# Editing a nanobody against a PemK-like, MazF-like toxin

A leucine in one of the target's loops lay at the heart of this site, touched by both CDR1 and CDR3 of the starting nanobody. The site also took in an alanine-rich helix face and an aspartate near the C-terminus. The target was a PemK-like, MazF-like toxin of a type II toxin-antitoxin system from Pseudonocardiales.

Target sequence: MRRGEVWHYEPVIARAGQSTTRLIVSADSINRNEALPVVYVMHVVDSDPASLLAVRIGEQGWALATEIDRPVRKRLTEKLGEATTAEMEQVDAALRAVFDV

Starting nanobody: QVQLAESGGGLVQPGGSLRLSCSASGGTYRIKAMGWYRQAPGKQRELVASINIGERDVTNYADSVKGRFTISRDNVEKRVYLEMNNLKPEDTAVYYCNAYAGGRDYWGQGTQVTVSS

Predicted starting complex, target first:
């Protein structure tokens, strides 16, 4: 797993309307350390939320900097694709706005 | 509460230029991002351009406007501009100023831009 990869999330309990697409946003030092049970992600939704903190990720949808989670690695079951460098610059800016860094 | 006021819309011929301005007032939180959305009749509102405000500003553009439109802000952090060049009939829409502050998005009332022969 690497920062900028888009993965399928397999929920413990499936809920209708909940997104199962996740963008990995944790540092690669976290992502590469397989002794750590979790990574940090943004939720990716399939409809435009009309928010300055949502970032379009190719055909995957909109990554929400306001919807951050830390799933167990085993729940990320399939790599769906990768964000581009330009898309990750927008993600970085959105995360800085959320965290005030 | 943040209040947004747009200006600079109007009627222009194809190939022409307009400059939109948006001023923000009120509110107690720093504005972290500003931008412009547009909505044409019968279409969904779409992002045109945004600027994430920080030590180094980060800009984003819709593919349809790259190279023709430029977003900028003044150094007082409360005004954003959209410089629109080489305007096309497809750019006809209501343009909305948008800002993110205090965990929320704020919207202006919109300004009409019409590109017609």
């Amino acid at each position: 797993m690497r920062r900028g990869e888009v993965w399928h999330y397999e929920p413990v309990i499936a809920r209708a309307g909940q997104s199962t697409t996740r963008l990995i946003v944790s540092a690669d030092s976290i992502n590469r350390n397989e002794a750590l049970p979790v990574v940090y992600v943004m939720h990716v939704v399939d409809s435009d939320p009309a928010s300055l903190l949502a970032v379009r990720i190719g055909e995957q949808g909109w990554a929400l900097a306001t919807e951050i989670d830390r799933p167990v690695r085993k729940r990320l079951t399939e790599k769906l694709g990768e964000a581009t460098t330009a898309e990750m610059e927008q993600v970085d800016a959105a995360l800085r706005a959320v965290f005030d860094v | 509460q943040v209040q947004l006021a747009e200006s600079g819309g109007g009627l222009v011929q194809p190939g022409g230029s307009l400059r939109l301005s948006c001023s923000a007032s009120g509110g107690t939180y720093r504005i972290k991002a500003m931008g412009w959305y547009r909505q044409a009749p019968g279409k969904q509102r779409e992002l045109v351009a945004s600027i994430n405000i920080g030590e180094r500003d980060v800009t984003n553009y819709a593919d349809s406007v790259k190279g023709r439109f430029t977003i900028s802000r003044d150094n007082v952090e409360k005004r954003v501009y959209l410089e629109m060049n080489n305007l096309k009939p497809e750019d006809t829409a209501v343009y909305y100023c948008n800002a993110y502050a205090g965990g929320r998005d704020y919207w202006g009332q919109g300004t009409q831009v019409t590109v017609s022969s």

Nothing was measured at the bench: every structure and every change in binding came from computational prediction. Each step edited the running best and was compared with it. Numbering runs sequentially along each chain rather than by an antibody scheme.

## CDR3 and the target's loop

Step 1 was Tyr100Leu, at a CDR3 tyrosine that rested against the target's Leu53. Computed binding went down sharply, and the tyrosine stayed. The variant could not be placed reliably on the target, so there were no new contacts to interpret. Possibly leucine, though hydrophobic, could not replace the broad, flat surface of a ring.

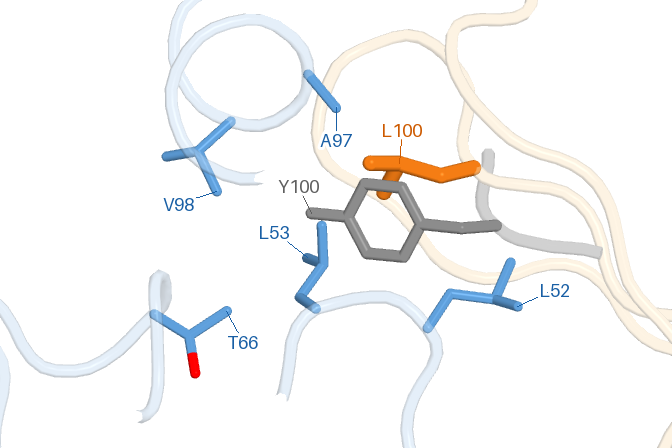
Tyr100Leu near target Leu52, Leu53, Ala97 and Val98, with the old side chain gray, the new one orange and target residues blue. These views use one predicted model apiece and draw its polar contacts as dashes; the discussion ignores those that don't recur across predictions.

Step 2, Asp105Glu, lengthened a CDR3 side chain that hydrogen-bonded to the target's Ser51. The modelled interface improved, and the edit was carried forward. Glutamate kept that bond, lay against the target's Ser51 and Leu52, and added a hydrogen bond to the Leu52 backbone. The binder's Tyr100 also gained contact with target Ala97. The extra methylene probably let the side chain settle along the loop.

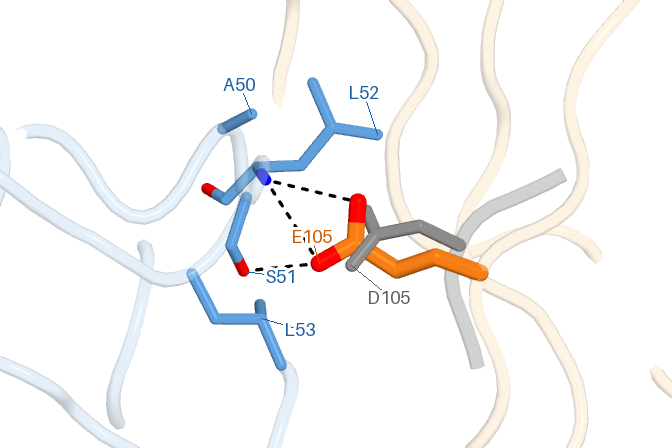
Asp105Glu beside target Ala50, Ser51, Leu52 and Leu53.

In step 3, Asn98Leu replaced a CDR3 asparagine that touched the target's Leu52. This was a better predicted binder and became the running best. Leu98 met the same partner, while the binder's Tyr37 gained a hydrogen bond to target Asp48 and its Glu105 stopped packing against Leu52. An apolar side chain of similar size likely suited the target's leucine better than an amide, which is costly to bury without hydrogen-bond partners.

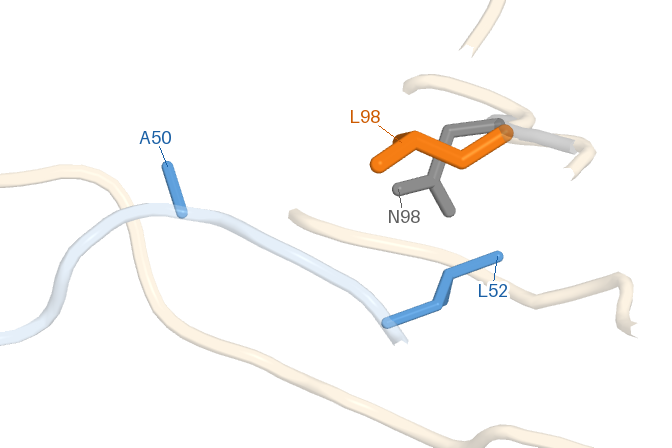
Asn98Leu with target Ala50 and Leu52.

Step 4, Glu105Leu, removed the carboxylate that bonded to the target's Ser51 and the backbone of Leu52. Computed binding was about level, so glutamate remained. Leucine made neither hydrogen bond but leaned on both residues, suggesting that apolar contact could make up for polar bonds here.

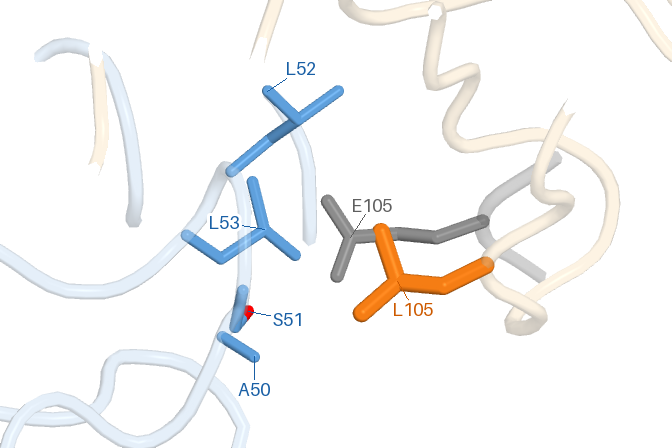
Glu105Leu alongside the target's loop from Ala50 to Leu53.

## CDR1 and CDR3 across the loop and C-terminus

Step 5 was Thr28Ser, at a CDR1 position with no consistent target contact. The modelled interface was essentially unchanged, and the edit was not kept. Serine found no steady partner either, so the lost methyl group presumably had little to do with the target.

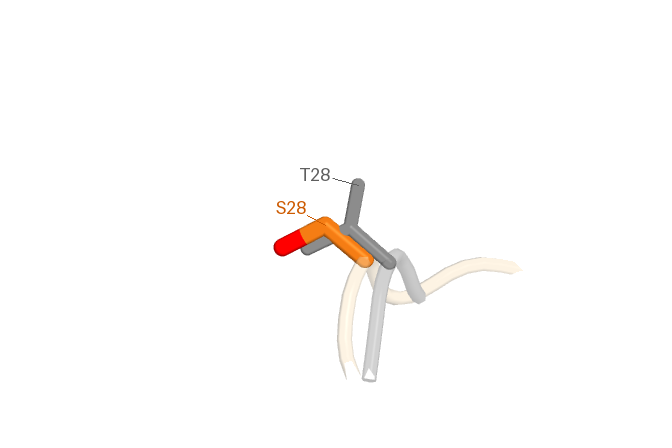
Thr28Ser, with no target residue near enough to be drawn.

Step 6, Tyr100Arg, exchanged the CDR3 ring that by then touched the target's Leu53 and Ala97. It was predicted to diminish binding greatly and was dropped. Arginine reached Leu53 but not Ala97. The binder's Lys32 also lost Ala97, although its Glu105 regained packing against target Leu52. A flexible, charged side chain was probably a poor match for this apolar patch.

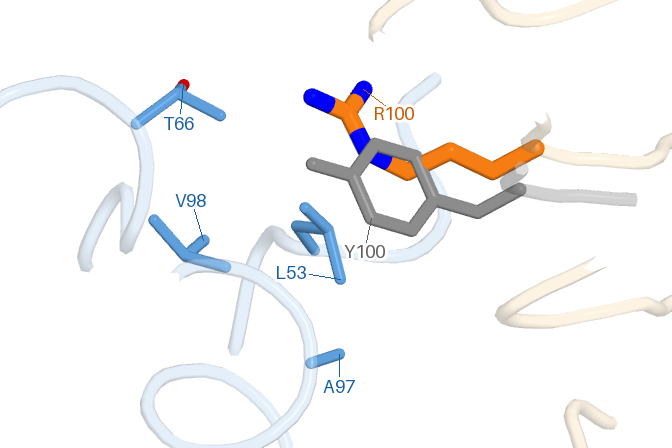
Tyr100Arg among target Leu53, Thr66, Ala97 and Val98.

In step 7, Gly35Lys added a long side chain where a CDR1 glycine had only grazed the target's Leu52. The result was a far poorer predicted binder, and glycine stayed. No trustworthy bound arrangement emerged. One plausible reading is that glycine left room for the target's leucine, and lysine filled it with bulk and charge.

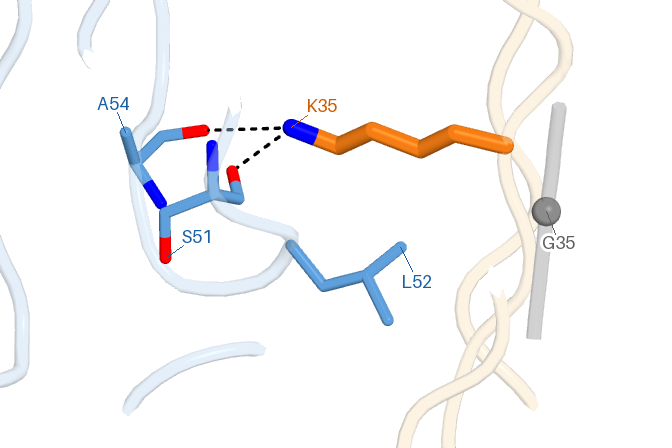
Gly35Lys near target Ser51, Leu52 and Ala54.

Step 8, Lys32Arg, changed a CDR1 lysine that contacted the target's Ala97 and formed a salt bridge with its Asp100. Computed binding went up, and arginine joined the running best. It preserved those contacts and added a hydrogen bond to the backbone of target Val101. The guanidinium group spreads its hydrogen-bond donors widely, which likely let it serve the acid and the backbone together.

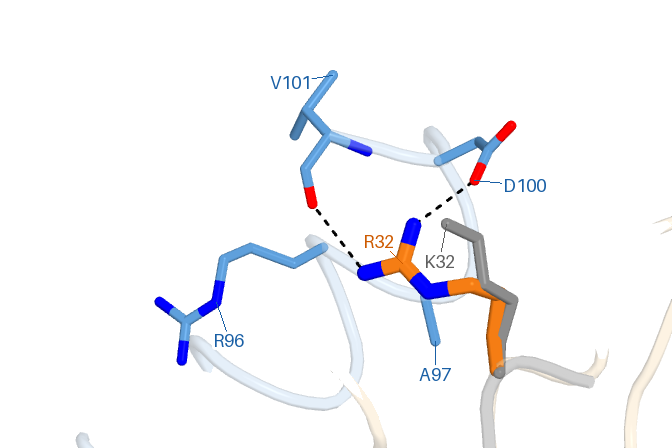
Lys32Arg with target Arg96, Ala97, Asp100 and Val101.

Step 9 was Gly35Pro, again at the glycine that brushed the target's Leu52. The modelled interface deteriorated severely, and the edit was discarded. The complex was too uncertain for contacts to explain why. Proline might have crowded the target's leucine or distorted the nanobody's strand, since it restricts the backbone and lacks an amide hydrogen.

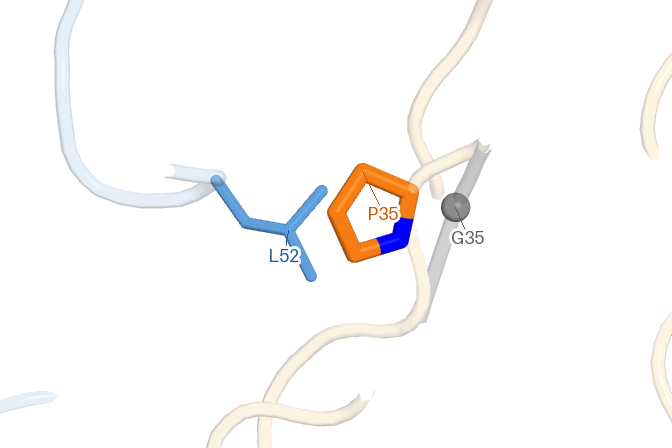
Gly35Pro laid onto the earlier design's pose, beside target Leu52.

Step 10, Leu98Trp, put a large aromatic group in place of the CDR3 leucine resting on the target's Leu52. Computed binding fell steeply, so leucine was retained. The prediction gave no dependable placement for this variant. The indole was probably too big for the space, however well its hydrophobicity matched.

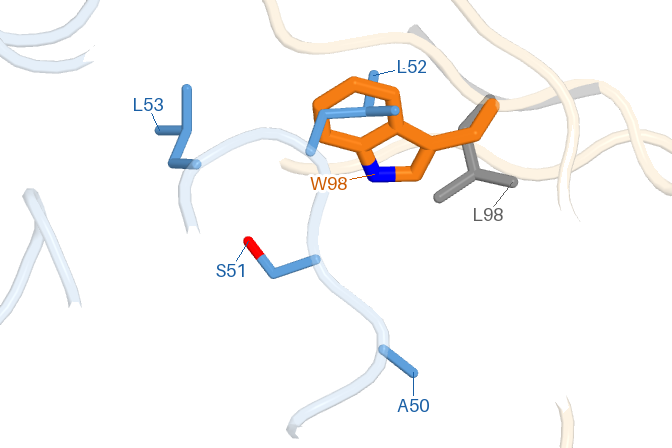
Leu98Trp superimposed on the earlier design's pose, with target Ala50 through Leu53.

## CDR2 and CDR3 along the helix and loop

In step 11, Val58Ser altered a CDR2 valine that sat against Ala93 in the target's helix. This was a poorer predicted binder and was set aside. Serine only skimmed Ala93. An alanine side chain offers just a methyl group, which valine's apolar branches presumably covered better than a small hydroxyl-bearing residue could.

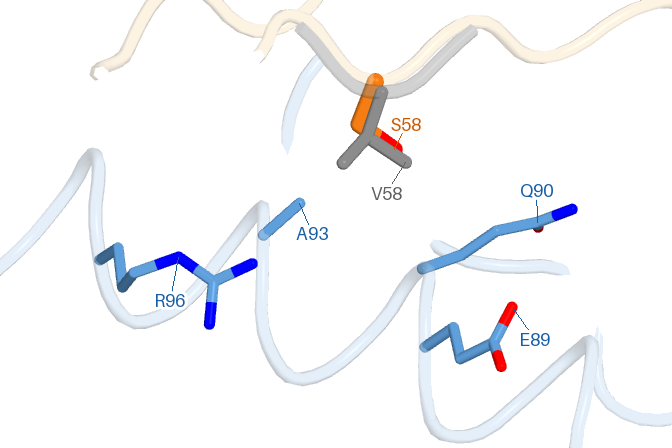
Val58Ser facing target Glu89, Gln90, Ala93 and Arg96.

Step 12, Leu98Tyr, returned to the CDR3 leucine in contact with the target's Leu52. The modelled interface deteriorated greatly, and the running best stood. Tyrosine touched target Ser51 and Leu52, but the contacts around it shifted. The binder's Tyr37 gained Leu52 while losing both its hydrogen bond and its packing with target Asp48, and the binder's Glu105 no longer packed against Ser51. Together with the tryptophan result, this suggested a size limit at binder position 98.

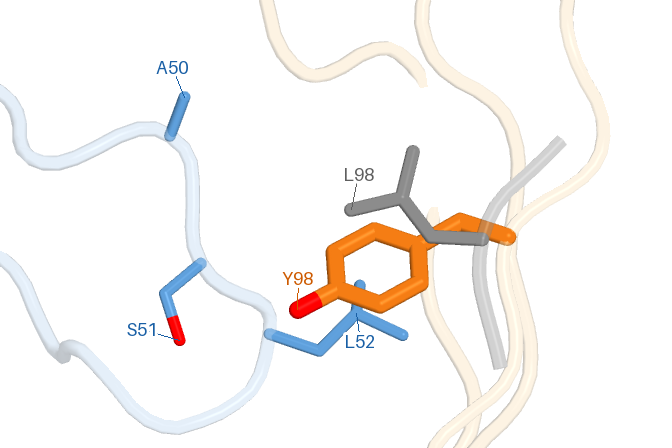
Leu98Tyr next to target Ala50, Ser51 and Leu52.

Step 13, Tyr100Phe, took the hydroxyl off the ring lying against the target's Leu53 and Ala97. Computed binding hardly moved, and tyrosine stayed. Phenylalanine held both contacts and added target Val98, while the binder's Tyr37 lost its packing against target Asp48. Given how leucine and arginine had fared, the ring appeared to matter and the hydroxyl to be dispensable.

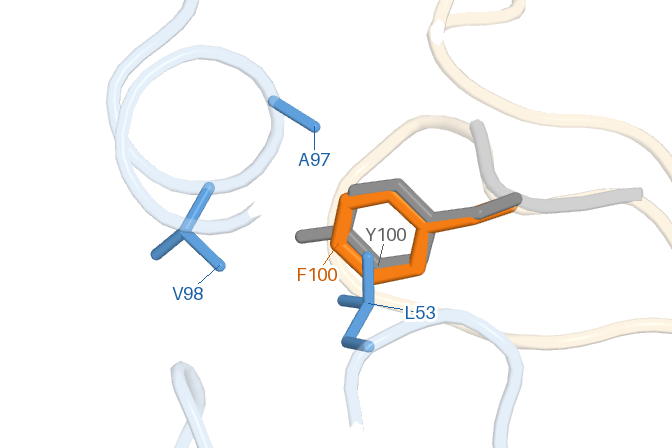
Tyr100Phe with target Leu53, Ala97 and Val98.

In step 14, Glu105Ser shortened the residue that lay against the target's Ser51 and hydrogen-bonded to it and to the Leu52 backbone. The edit was predicted to diminish binding and was not adopted. Serine made no lasting target contact. This position seemed to reward a side chain that could lie against the loop, as glutamate and leucine did and aspartate and serine did not.

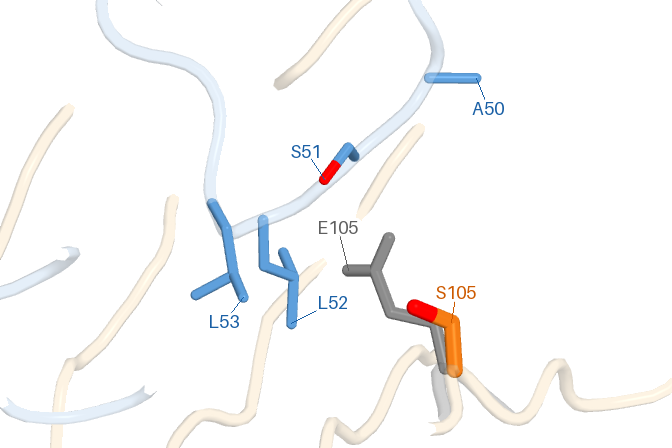
Glu105Ser by target Ala50, Ser51, Leu52 and Leu53.

## CDR2 and CDR1 around the target's Ala97

Step 15 was Asn52Phe, at a CDR2 asparagine that touched the target's Ala93 and hydrogen-bonded to its backbone. It was predicted to boost binding and was carried forward. Phenylalanine gave up the hydrogen bond but spread across target Ala93, Ala94 and Ala97. These small side chains likely formed a shallow apolar platform, where a ring gained more than the lost bond had provided.

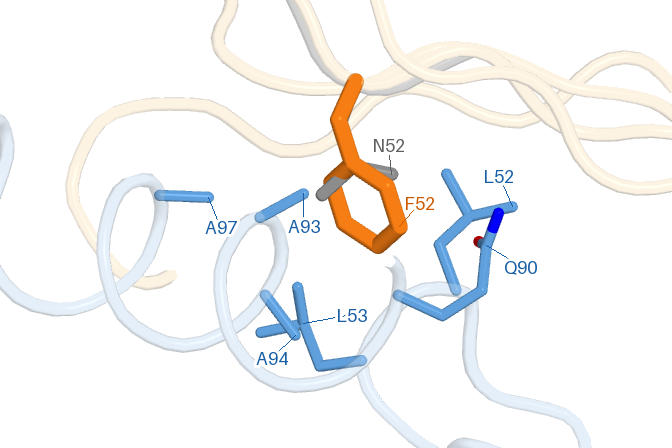
The binder's Asn52Phe with target Leu52, Leu53, Gln90, Ala93, Ala94 and Ala97.

Step 16, Arg32Ile, replaced the CDR1 arginine that touched the target's Ala97, paired with its Asp100 and bonded to its Val101 backbone. Computed binding went down by a large margin, and arginine was kept. Isoleucine held only Ala97. The binder's Phe52 picked up target Leu52 and Leu53, while its Tyr100 lost Ala97. The added apolar contact apparently could not replace the salt bridge that both lysine and arginine had supplied.

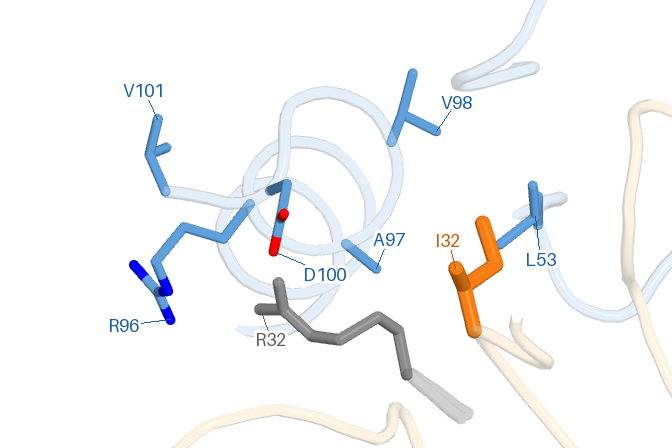
Arg32Ile near target Arg96, Ala97, Asp100 and Val101.

## The whole interface

The best design overall carried Lys32Arg, Asn52Phe, Asn98Leu and Asp105Glu. It was a far better predicted binder than the starting nanobody, and its interface was modelled with confidence.

Final nanobody: QVQLAESGGGLVQPGGSLRLSCSASGGTYRIRAMGWYRQAPGKQRELVASIFIGERDVTNYADSVKGRFTISRDNVEKRVYLEMNNLKPEDTAVYYCLAYAGGREYWGQGTQVTVSS

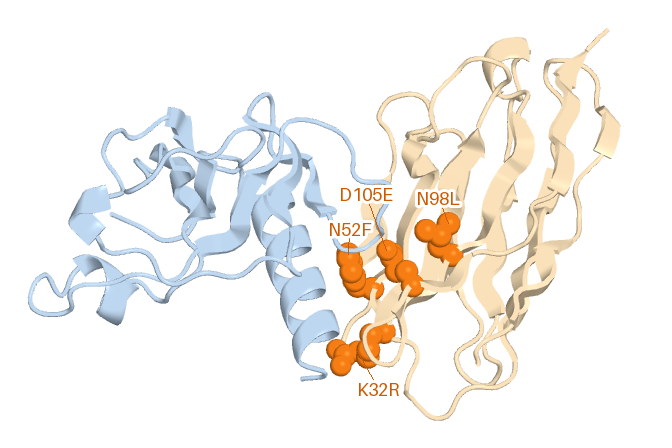
The final complex, with the target pale blue, the binder pale orange and the side chains that differ from the start as orange spheres.

Several unedited binder residues also took part, though their importance was never tested. Arg30 formed a salt bridge with target Asp100, Ala33 touched target Leu52, and Trp107 rested on target Ala50. Tyr37 hydrogen-bonded to the target's Asp48 and Ser51 backbone, while Thr59 and Asn60 engaged its Gln90.

Along the target's loop, the predictions favored a medium-sized apolar residue at binder position 98 and a side chain able to lie against the loop at 105, either glutamate or leucine. Toward the helix, they favored tyrosine or phenylalanine at binder position 100, phenylalanine at 52 and valine over serine at 58. Opposite the target's Asp100, they favored a long, positively charged residue at binder position 32, with arginine ahead of lysine.

The binder changes to avoid, by the same predictions, were large rings at 98, lysine or proline in place of Gly35, serine at 58 or 105, and loss of either the ring at 100 or the charge at 32.